Scientist: The target is a phage regulatory CII family protein from Desulfovibrionaceae, possibly a single domain of it.

Its sequence is: MRETVTRITQNMVLGARQSKWVAEQIGKPYPTMMRELNPYDQSAKLGADTLLEIMRVTRDISALEFMAKELGYQLAPVESRKASGLGEE

The starting design, a 76-residue minibinder, is: SILADILNKARVKEIMELVAEFKKTGDPKVEEKIASTFRGVYPDTQGDIVDTVAMMDNPNAKKLAKALKKVIKEQQ

The two are predicted to dock like this:
Amino acid sequence: MRETVTRITQNMVLGARQSKWVAEQIGKPYPTMMRELNPYDQSAKLGADTLLEIMRVTRDISALEFMAKELGYQLAPVESRKASGLGEE
Amino acid sequence: SILADILNKARVKEIMELVAEFKKTGDPKVEEKIASTFRGVYPDTQGDIVDTVAMMDNPNAKKLAKALKKVIKEQQ
């Protein structure tokens, strides 16, 4: 099967063990989130803002990495933290 | 543990790839691979997989969801 952003995001959430907690953190009912993560449900779609929140909560950016790779780009972390632990981040 | 969490994620990925294949083919060997891998997944992840598969509006997926529920009961 061809990889899709939705399929990768489903794997991120299922692999996080705490799918119900993820739904709570992003402010969606669990059944709603799981329906949006179903790549075969033509009536439910994963929104870009929901995808971002899922990546934030799970700390898993696999979907973003896939998107960059498909467009010919690679990701680099932003330089937002200092090695000395400054709290301005 | 970190190793166990990594293995759980890998098993989920393998299962969902095989689910896509099973939806198309109904192949009992694919179903057997799914069930075998599913037994090694954490219990809470097992529930999420069953819920996901049951939502797929596909006859083979519905049969699979029932079979995986039975695997959960057999482990109890």

How does it sit?

Colleague: All structures and binding outcomes here are computed, not measured. The binder's helix 1 lies against target M1, L14, G15 and Y40, with binder K9 forming a salt bridge to target D60. Binder Y42, in a loop, and D44, on helix 3, meet target R17. Further along helix 3, the binder reaches target S19, Y30 and M34. Each trial is compared with the best design so far, the parent.

Scientist: What's the binding outcome of M56->L?

Colleague: No meaningful shift is predicted, so the parent stays. This loop residue only grazes target N38 with either side chain, and one hydrophobic group seems to serve as well as the other here.

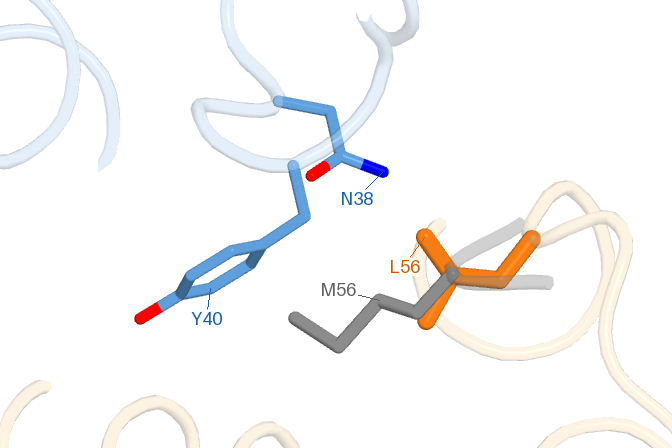
M56->L near target N38 and Y40, with the old side chain gray, the new one orange and target residues blue. Here and below, any dashes link polar atoms that lie close in one sampled model; the text follows the consensus of the predictions, so the two can differ.

Scientist: Does K23->E improve or worsen binding?

Colleague: It improves predicted binding and becomes the parent. On helix 1, the lysine rested against target Y40, while the glutamate hardly reaches it. The contacts don't explain the gain.

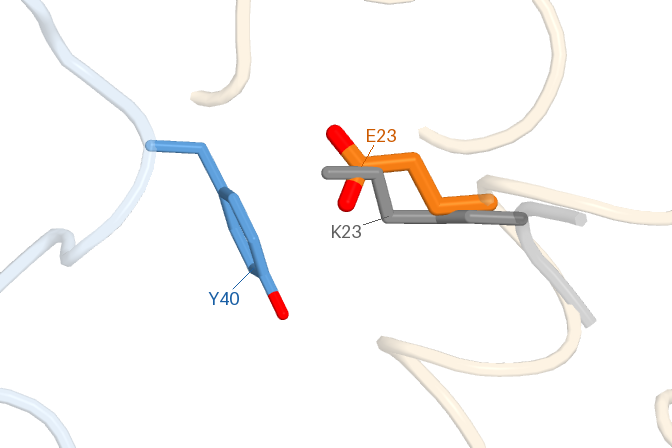
K23->E beside target Y40.

Scientist: Would K13->D + E17->W help or hurt?

Colleague: Help greatly, in the prediction, and both are carried forward. On helix 1, K13 made little contact, whereas D13 forms a salt bridge with target R7 and a hydrogen bond with N11, despite lying near the target's acidic E3. Binder E17 also sat near that like charge; tryptophan instead spreads its ring against target M1, R2, E3 and R7. Either replacement could contribute.

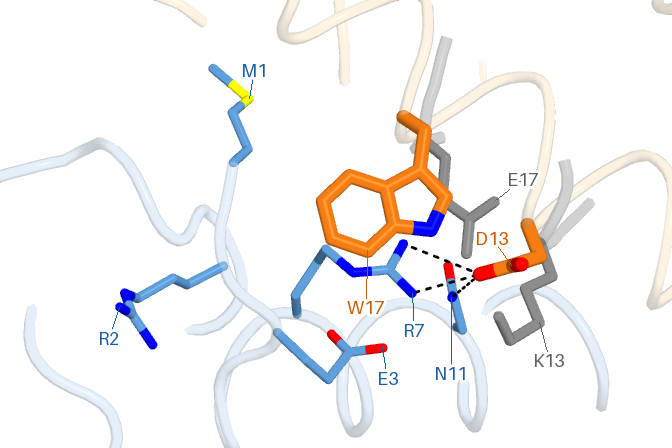
K13->D + E17->W with target M1, R2, E3, R7 and N11.

Scientist: Would D5->E + K9->L + D44->Q + D48->E outcompete the parent?

Colleague: No, it is predicted to lose badly, with no reliable placement on the target. In the parent, D44 pairs with target R17 and D48 hydrogen-bonds to target S19 and Y30. Neutralizing one and lengthening the other could disrupt that polar fit, though the helix 1 replacements may share the blame.

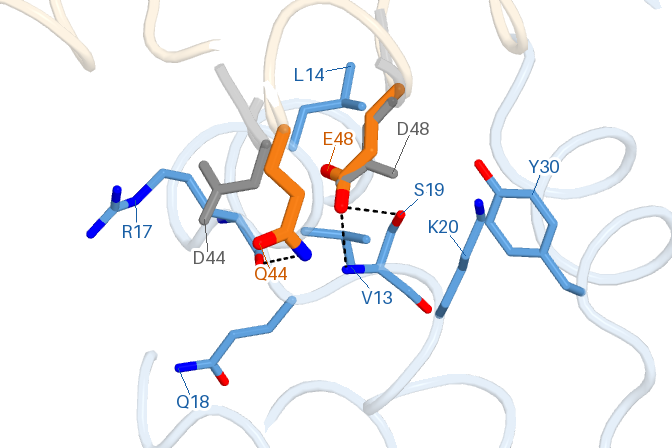
D44->Q and D48->E near target R17, S19 and Y30.

Scientist: Which way does N8->Y + D13->E + A20->K + T52->M shift affinity?

Colleague: Sharply downward in the model, which finds no dependable binding arrangement. Every side chain grows, including binder D13, which bonded to target R7 and N11, and A20, which nestled against target M1 and Y40. Crowding is plausible, but I can't locate it.

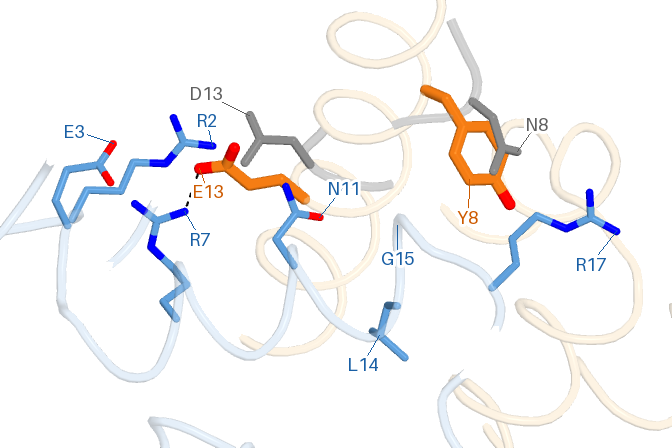
N8->Y and D13->E near target R7, N11, G15 and R17.

Scientist: What's the outcome of I49->L + T52->M?

Colleague: A predicted reduction. Both are on helix 3. Position 49 skims target L14 either way. T52 made only light contact, while methionine presses against target Q10, L14, M34, L37 and N38. Helix 1 gains some contacts, but its V12 and M16 leave target L14. The extra bulk may be displacing neighbors.

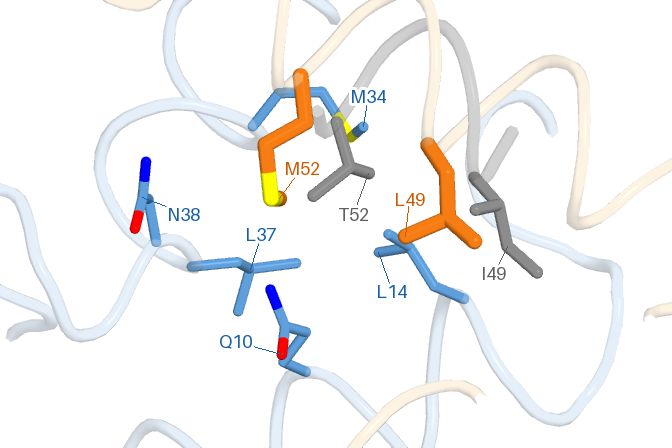
I49->L + T52->M with target Q10, L14, M34, L37 and N38.

Scientist: Does W17->N + A20->V + A35->K + Y42->F improve or worsen binding?

Colleague: It worsens predicted binding. Asparagine trades the tryptophan's broad contact for a hydrogen bond to target R7, and V20 keeps target Y40 but loses M1. Binder F42 still meets target R17, and position 35 stays off the interface. Reduced coverage of the target's N-terminus may matter, though nothing isolates it.

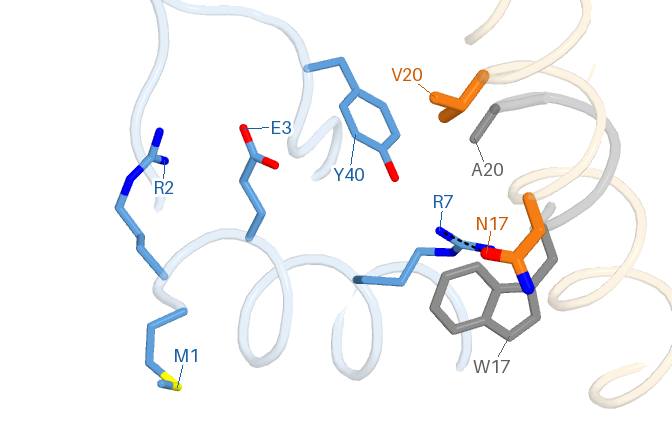
W17->N and A20->V near target M1, R2, E3, R7 and Y40.

Scientist: Would V12->I + D48->L help or hurt?

Colleague: Hurt severely, by prediction, leaving the binder's position uncertain. V12->I adds a little bulk against target L14. D48->L is more drastic, because leucine cannot hydrogen-bond to the hydroxyls of target S19 and Y30. I suspect that loss, without proof.

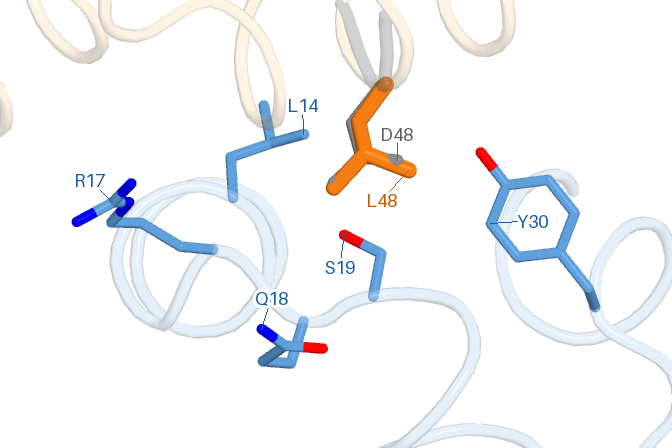
D48->L laid onto the parent's pose, near target L14, R17, S19 and Y30.

Scientist: Would M16->N + W17->N + A20->F + I49->F outcompete the parent?

Colleague: No, it is expected to fall far behind, and no convincing complex emerges. Binder M16 and W17 covered target L14 and the N-terminal residues. Asparagines remove that nonpolar surface, while the phenylalanines add bulk beside target Y40 and L14. Either could spoil the fit.

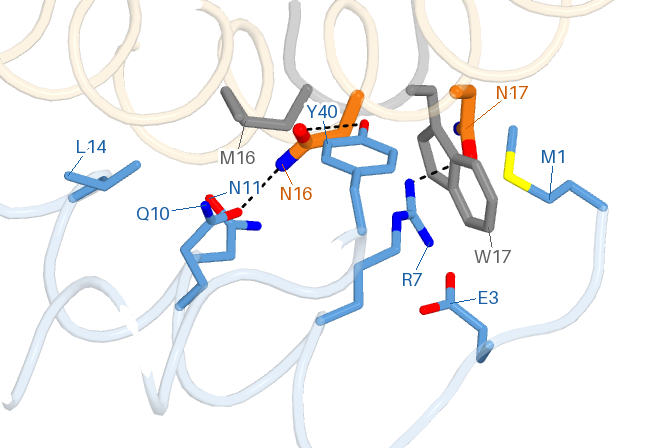
M16->N and W17->N near target M1, R7, L14 and Y40.

Scientist: Which way does K9->N + K24->Y + Y42->D + D44->P shift affinity?

Colleague: Predicted affinity drops steeply, and the docking becomes unreliable. Binder K9 lay against target G15 and K24 just reached M1, while Y42 and D44 both held target R17. The variant removes that ring and that salt bridge together, and proline may also disturb helix 3.

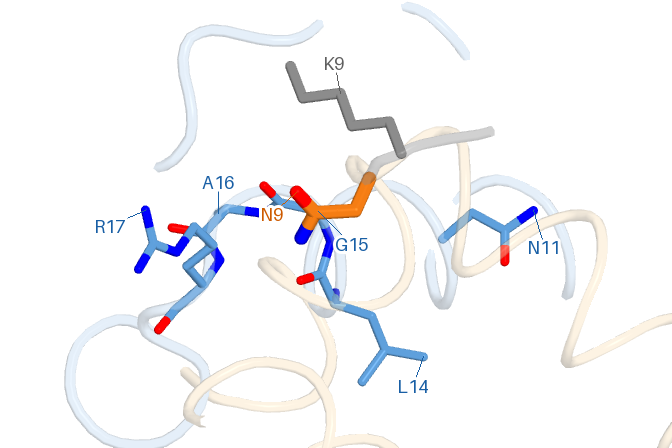
K9->N laid onto the parent's pose, near target N11, G15 and A16.

Scientist: What's the outcome of D13->Y + E23->D + D44->S + D51->S?

Colleague: A large predicted reduction, without a trustworthy pose. The binder gives up the carboxylates that paired D13 with target R7, D44 with target R17 and D51 with target Y30. Losing the salt bridges is a reasonable explanation, but the effects can't be separated.

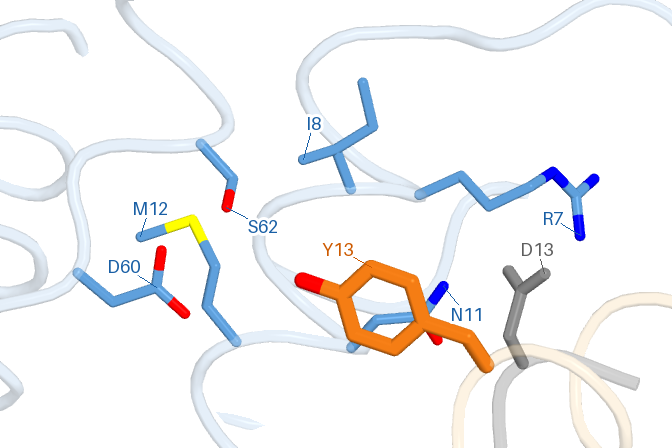
D13->Y near target R7, N11 and D60.

Scientist: Does K24->E + Y42->K improve or worsen binding?

Colleague: It worsens it greatly in the model, and the binder finds no well-defined position. K24 had only a glancing contact with target M1. Y42 lay against target R17, and aromatic rings suit arginine's flat, positive end, whereas lysine could repel it. That makes Y42->K the likelier cause.

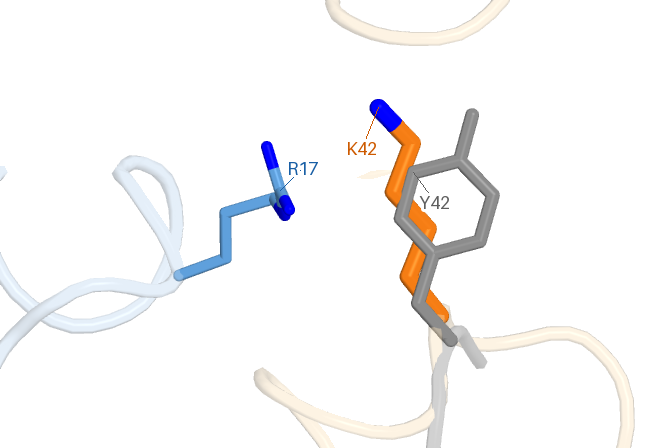
Y42->K beside target R17.

Scientist: Would G47->S + I49->L + D51->V + K70->E help or hurt?

Colleague: Help, according to the prediction, and this becomes the parent. On helix 3, V51 gives up aspartate's hydrogen bond to target Y30 but keeps a nonpolar contact, which may suit the ring. S47 brushes that same tyrosine, L49 still skims target L14, and E70, on helix 4, has no steady contact. Binder N8 and K9 gain hydrogen bonds to target G15 and N11, while binder V12 and M16 leave target L14. No single replacement can take the credit.

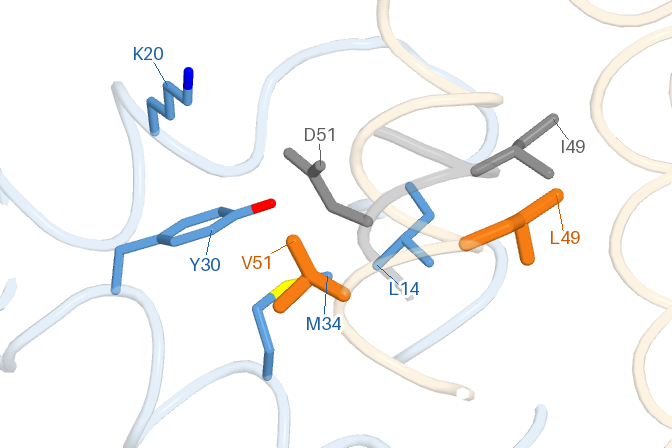
I49->L and D51->V near target L14, K20, Y30 and M34.

Scientist: Would T52->M + I72->V outcompete this parent?

Colleague: No, it is predicted to lose by a wide margin. Binder T52 now rests against target N38, and methionine extends to target Q10, M34 and L37 too. Meanwhile, binder N8 loses its hydrogen bond to the backbone of target G15. Position 72, on helix 4, stays off the interface, so suspicion falls on the methionine.

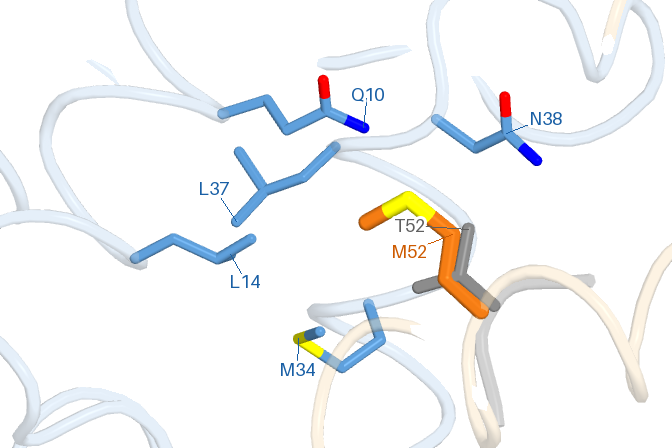
T52->M among target Q10, L14, M34, L37 and N38.

Scientist: Which way does K9->D + M16->N + W17->N + M55->A shift affinity?

Colleague: Far downward, as modelled. The asparagines find hydrogen bonds to target Q10, R7 and Y40. However, D9 abandons lysine's contacts with target N11, G15 and A16, and A55, on helix 3, loses methionine's hold on target P31, M34 and R35. The new polar bonds apparently can't repay the lost packing.

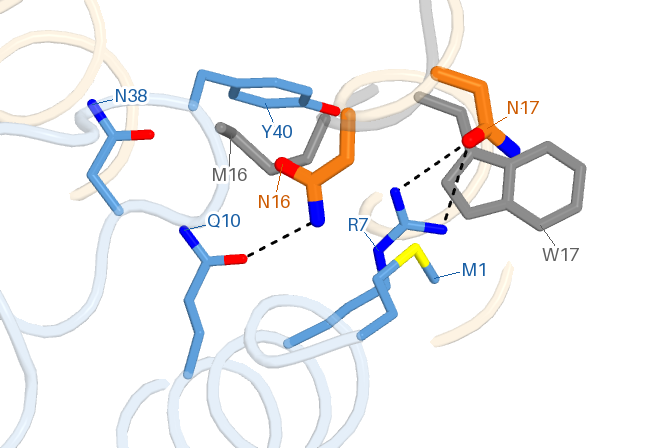
M16->N and W17->N near target M1, R7, Q10 and Y40.

Scientist: What's the outcome of T52->M alone?

Colleague: A large predicted reduction, attributable this time to one replacement. Methionine adds target Q10 and M34 to the threonine's contact with target N38, but binder N8 and K9 lose their hydrogen bonds to target G15 and N11. I infer that the longer side chain nudges helix 1 out of place, which would fit the earlier losses with this methionine.

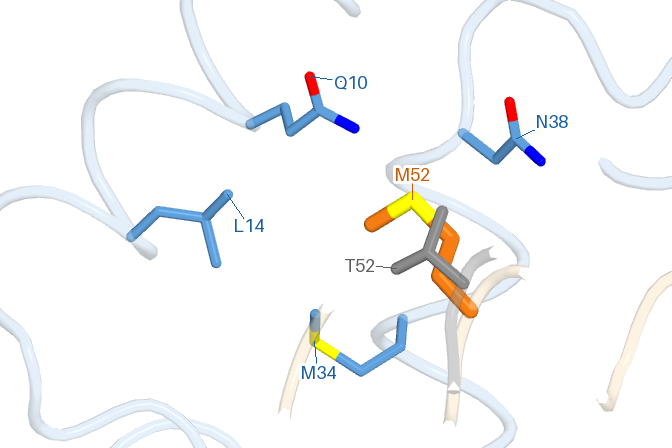
T52->M with target Q10, L14, M34 and N38.

Scientist: Does I72->V alone improve or worsen binding?

Colleague: Neither; the prediction looks neutral, and the parent stays. Neither side chain makes steady contact with the target, so trimming a methyl group here seems harmless. That supports blaming T52->M when the two came together.

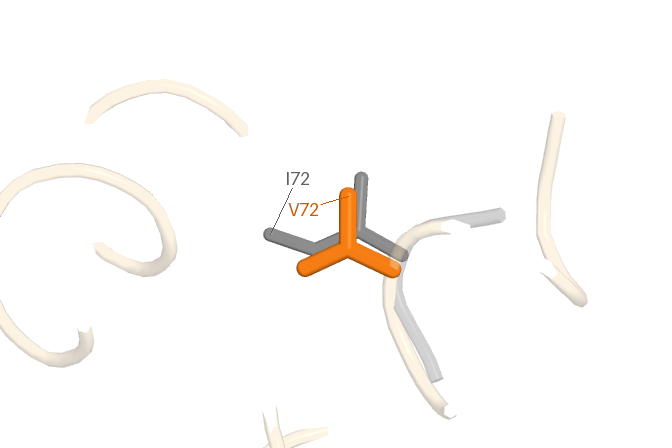
I72->V, with no target residue close enough to be drawn.

Scientist: Would M56->L help or hurt on this parent?

Colleague: Hurt, in the prediction, although it was neutral on the starting design. The loop methionine lightly touches target N38 and Y40, and leucine settles more firmly against Y40. That doesn't explain the loss, but a replacement's effect evidently can depend on its background.

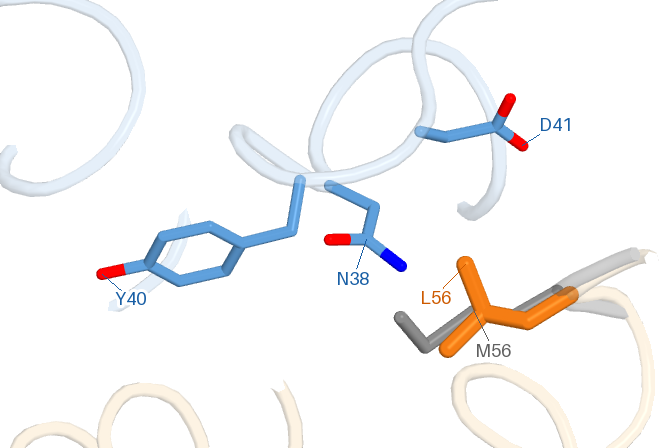
M56->L near target N38, Y40 and D41.

Scientist: Would K9->N + W17->G outcompete the parent?

Colleague: Plausibly not; they are predicted to be evenly matched, so the parent stays. N9 only grazes target N11 and G15, and glycine gives up the tryptophan's contacts with target M1 and R7. Other contacts go too, but binder V12, D13 and V51 gain packing against target L14, R7 and P31, respectively, perhaps compensating. So neither K9 nor W17 looks indispensable here.

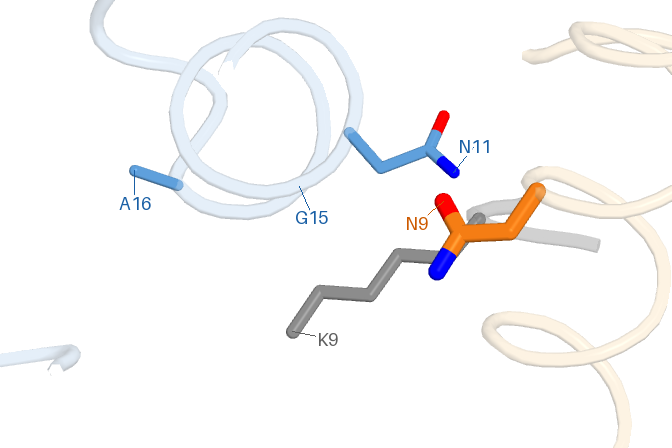
K9->N near target N11, G15 and A16.

Scientist: Which design is best overall?

Colleague: The current parent, carrying K13->D + E17->W + K23->E + G47->S + I49->L + D51->V + K70->E. It is predicted to bind far better than the start, with a confidently modelled interface.

Its sequence is: SILADILNKARVDEIMWLVAEFEKTGDPKVEEKIASTFRGVYPDTQSDLVVTVAMMDNPNAKKLAKALKEVIKEQQ

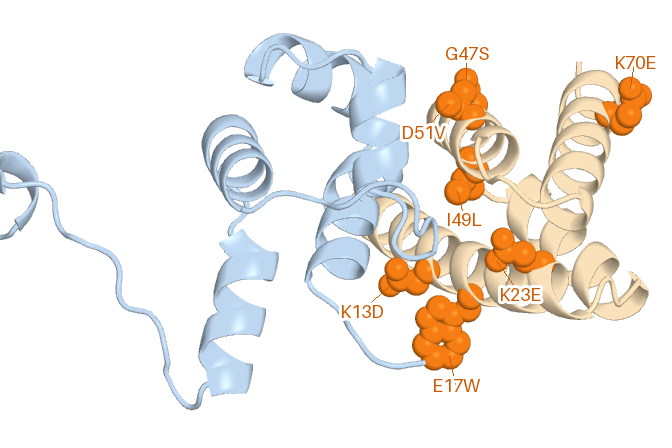
The final complex, with the target pale blue, the binder pale orange and side chains that differ from the start as orange spheres.

Scientist: What does this target want from a binder?

Colleague: On binder helix 1, the predictions favor a short acidic residue at 13 to hydrogen-bond with target N11, methionine at 16 against target Q10 and Y40, and a small residue at 20 beside Y40. Binder N8 and K9 engage the target's N11 to A16 stretch, and W17 covers target M1 and R7, although the lysine and tryptophan can be replaced together at little predicted cost. Glutamate is preferred to lysine at binder position 23.

For target R17, they favor an aromatic ring at binder position 42 and aspartate at 44. On helix 3, binder T45 bonds to the backbone of target L14, and D48 to target S19 and Y30. Valine suits position 51 against that tyrosine, a compact threonine suits 52 against target N38, and methionine at 55 covers target P31, M34 and R35.

The clearest thing to avoid is methionine at binder position 52, despite its extra contacts, and leucine at 56 is also disfavored in this design. The predictions further argue against lysine facing target R17 and against replacing binder D44 or D48, though that evidence comes only from combined replacements.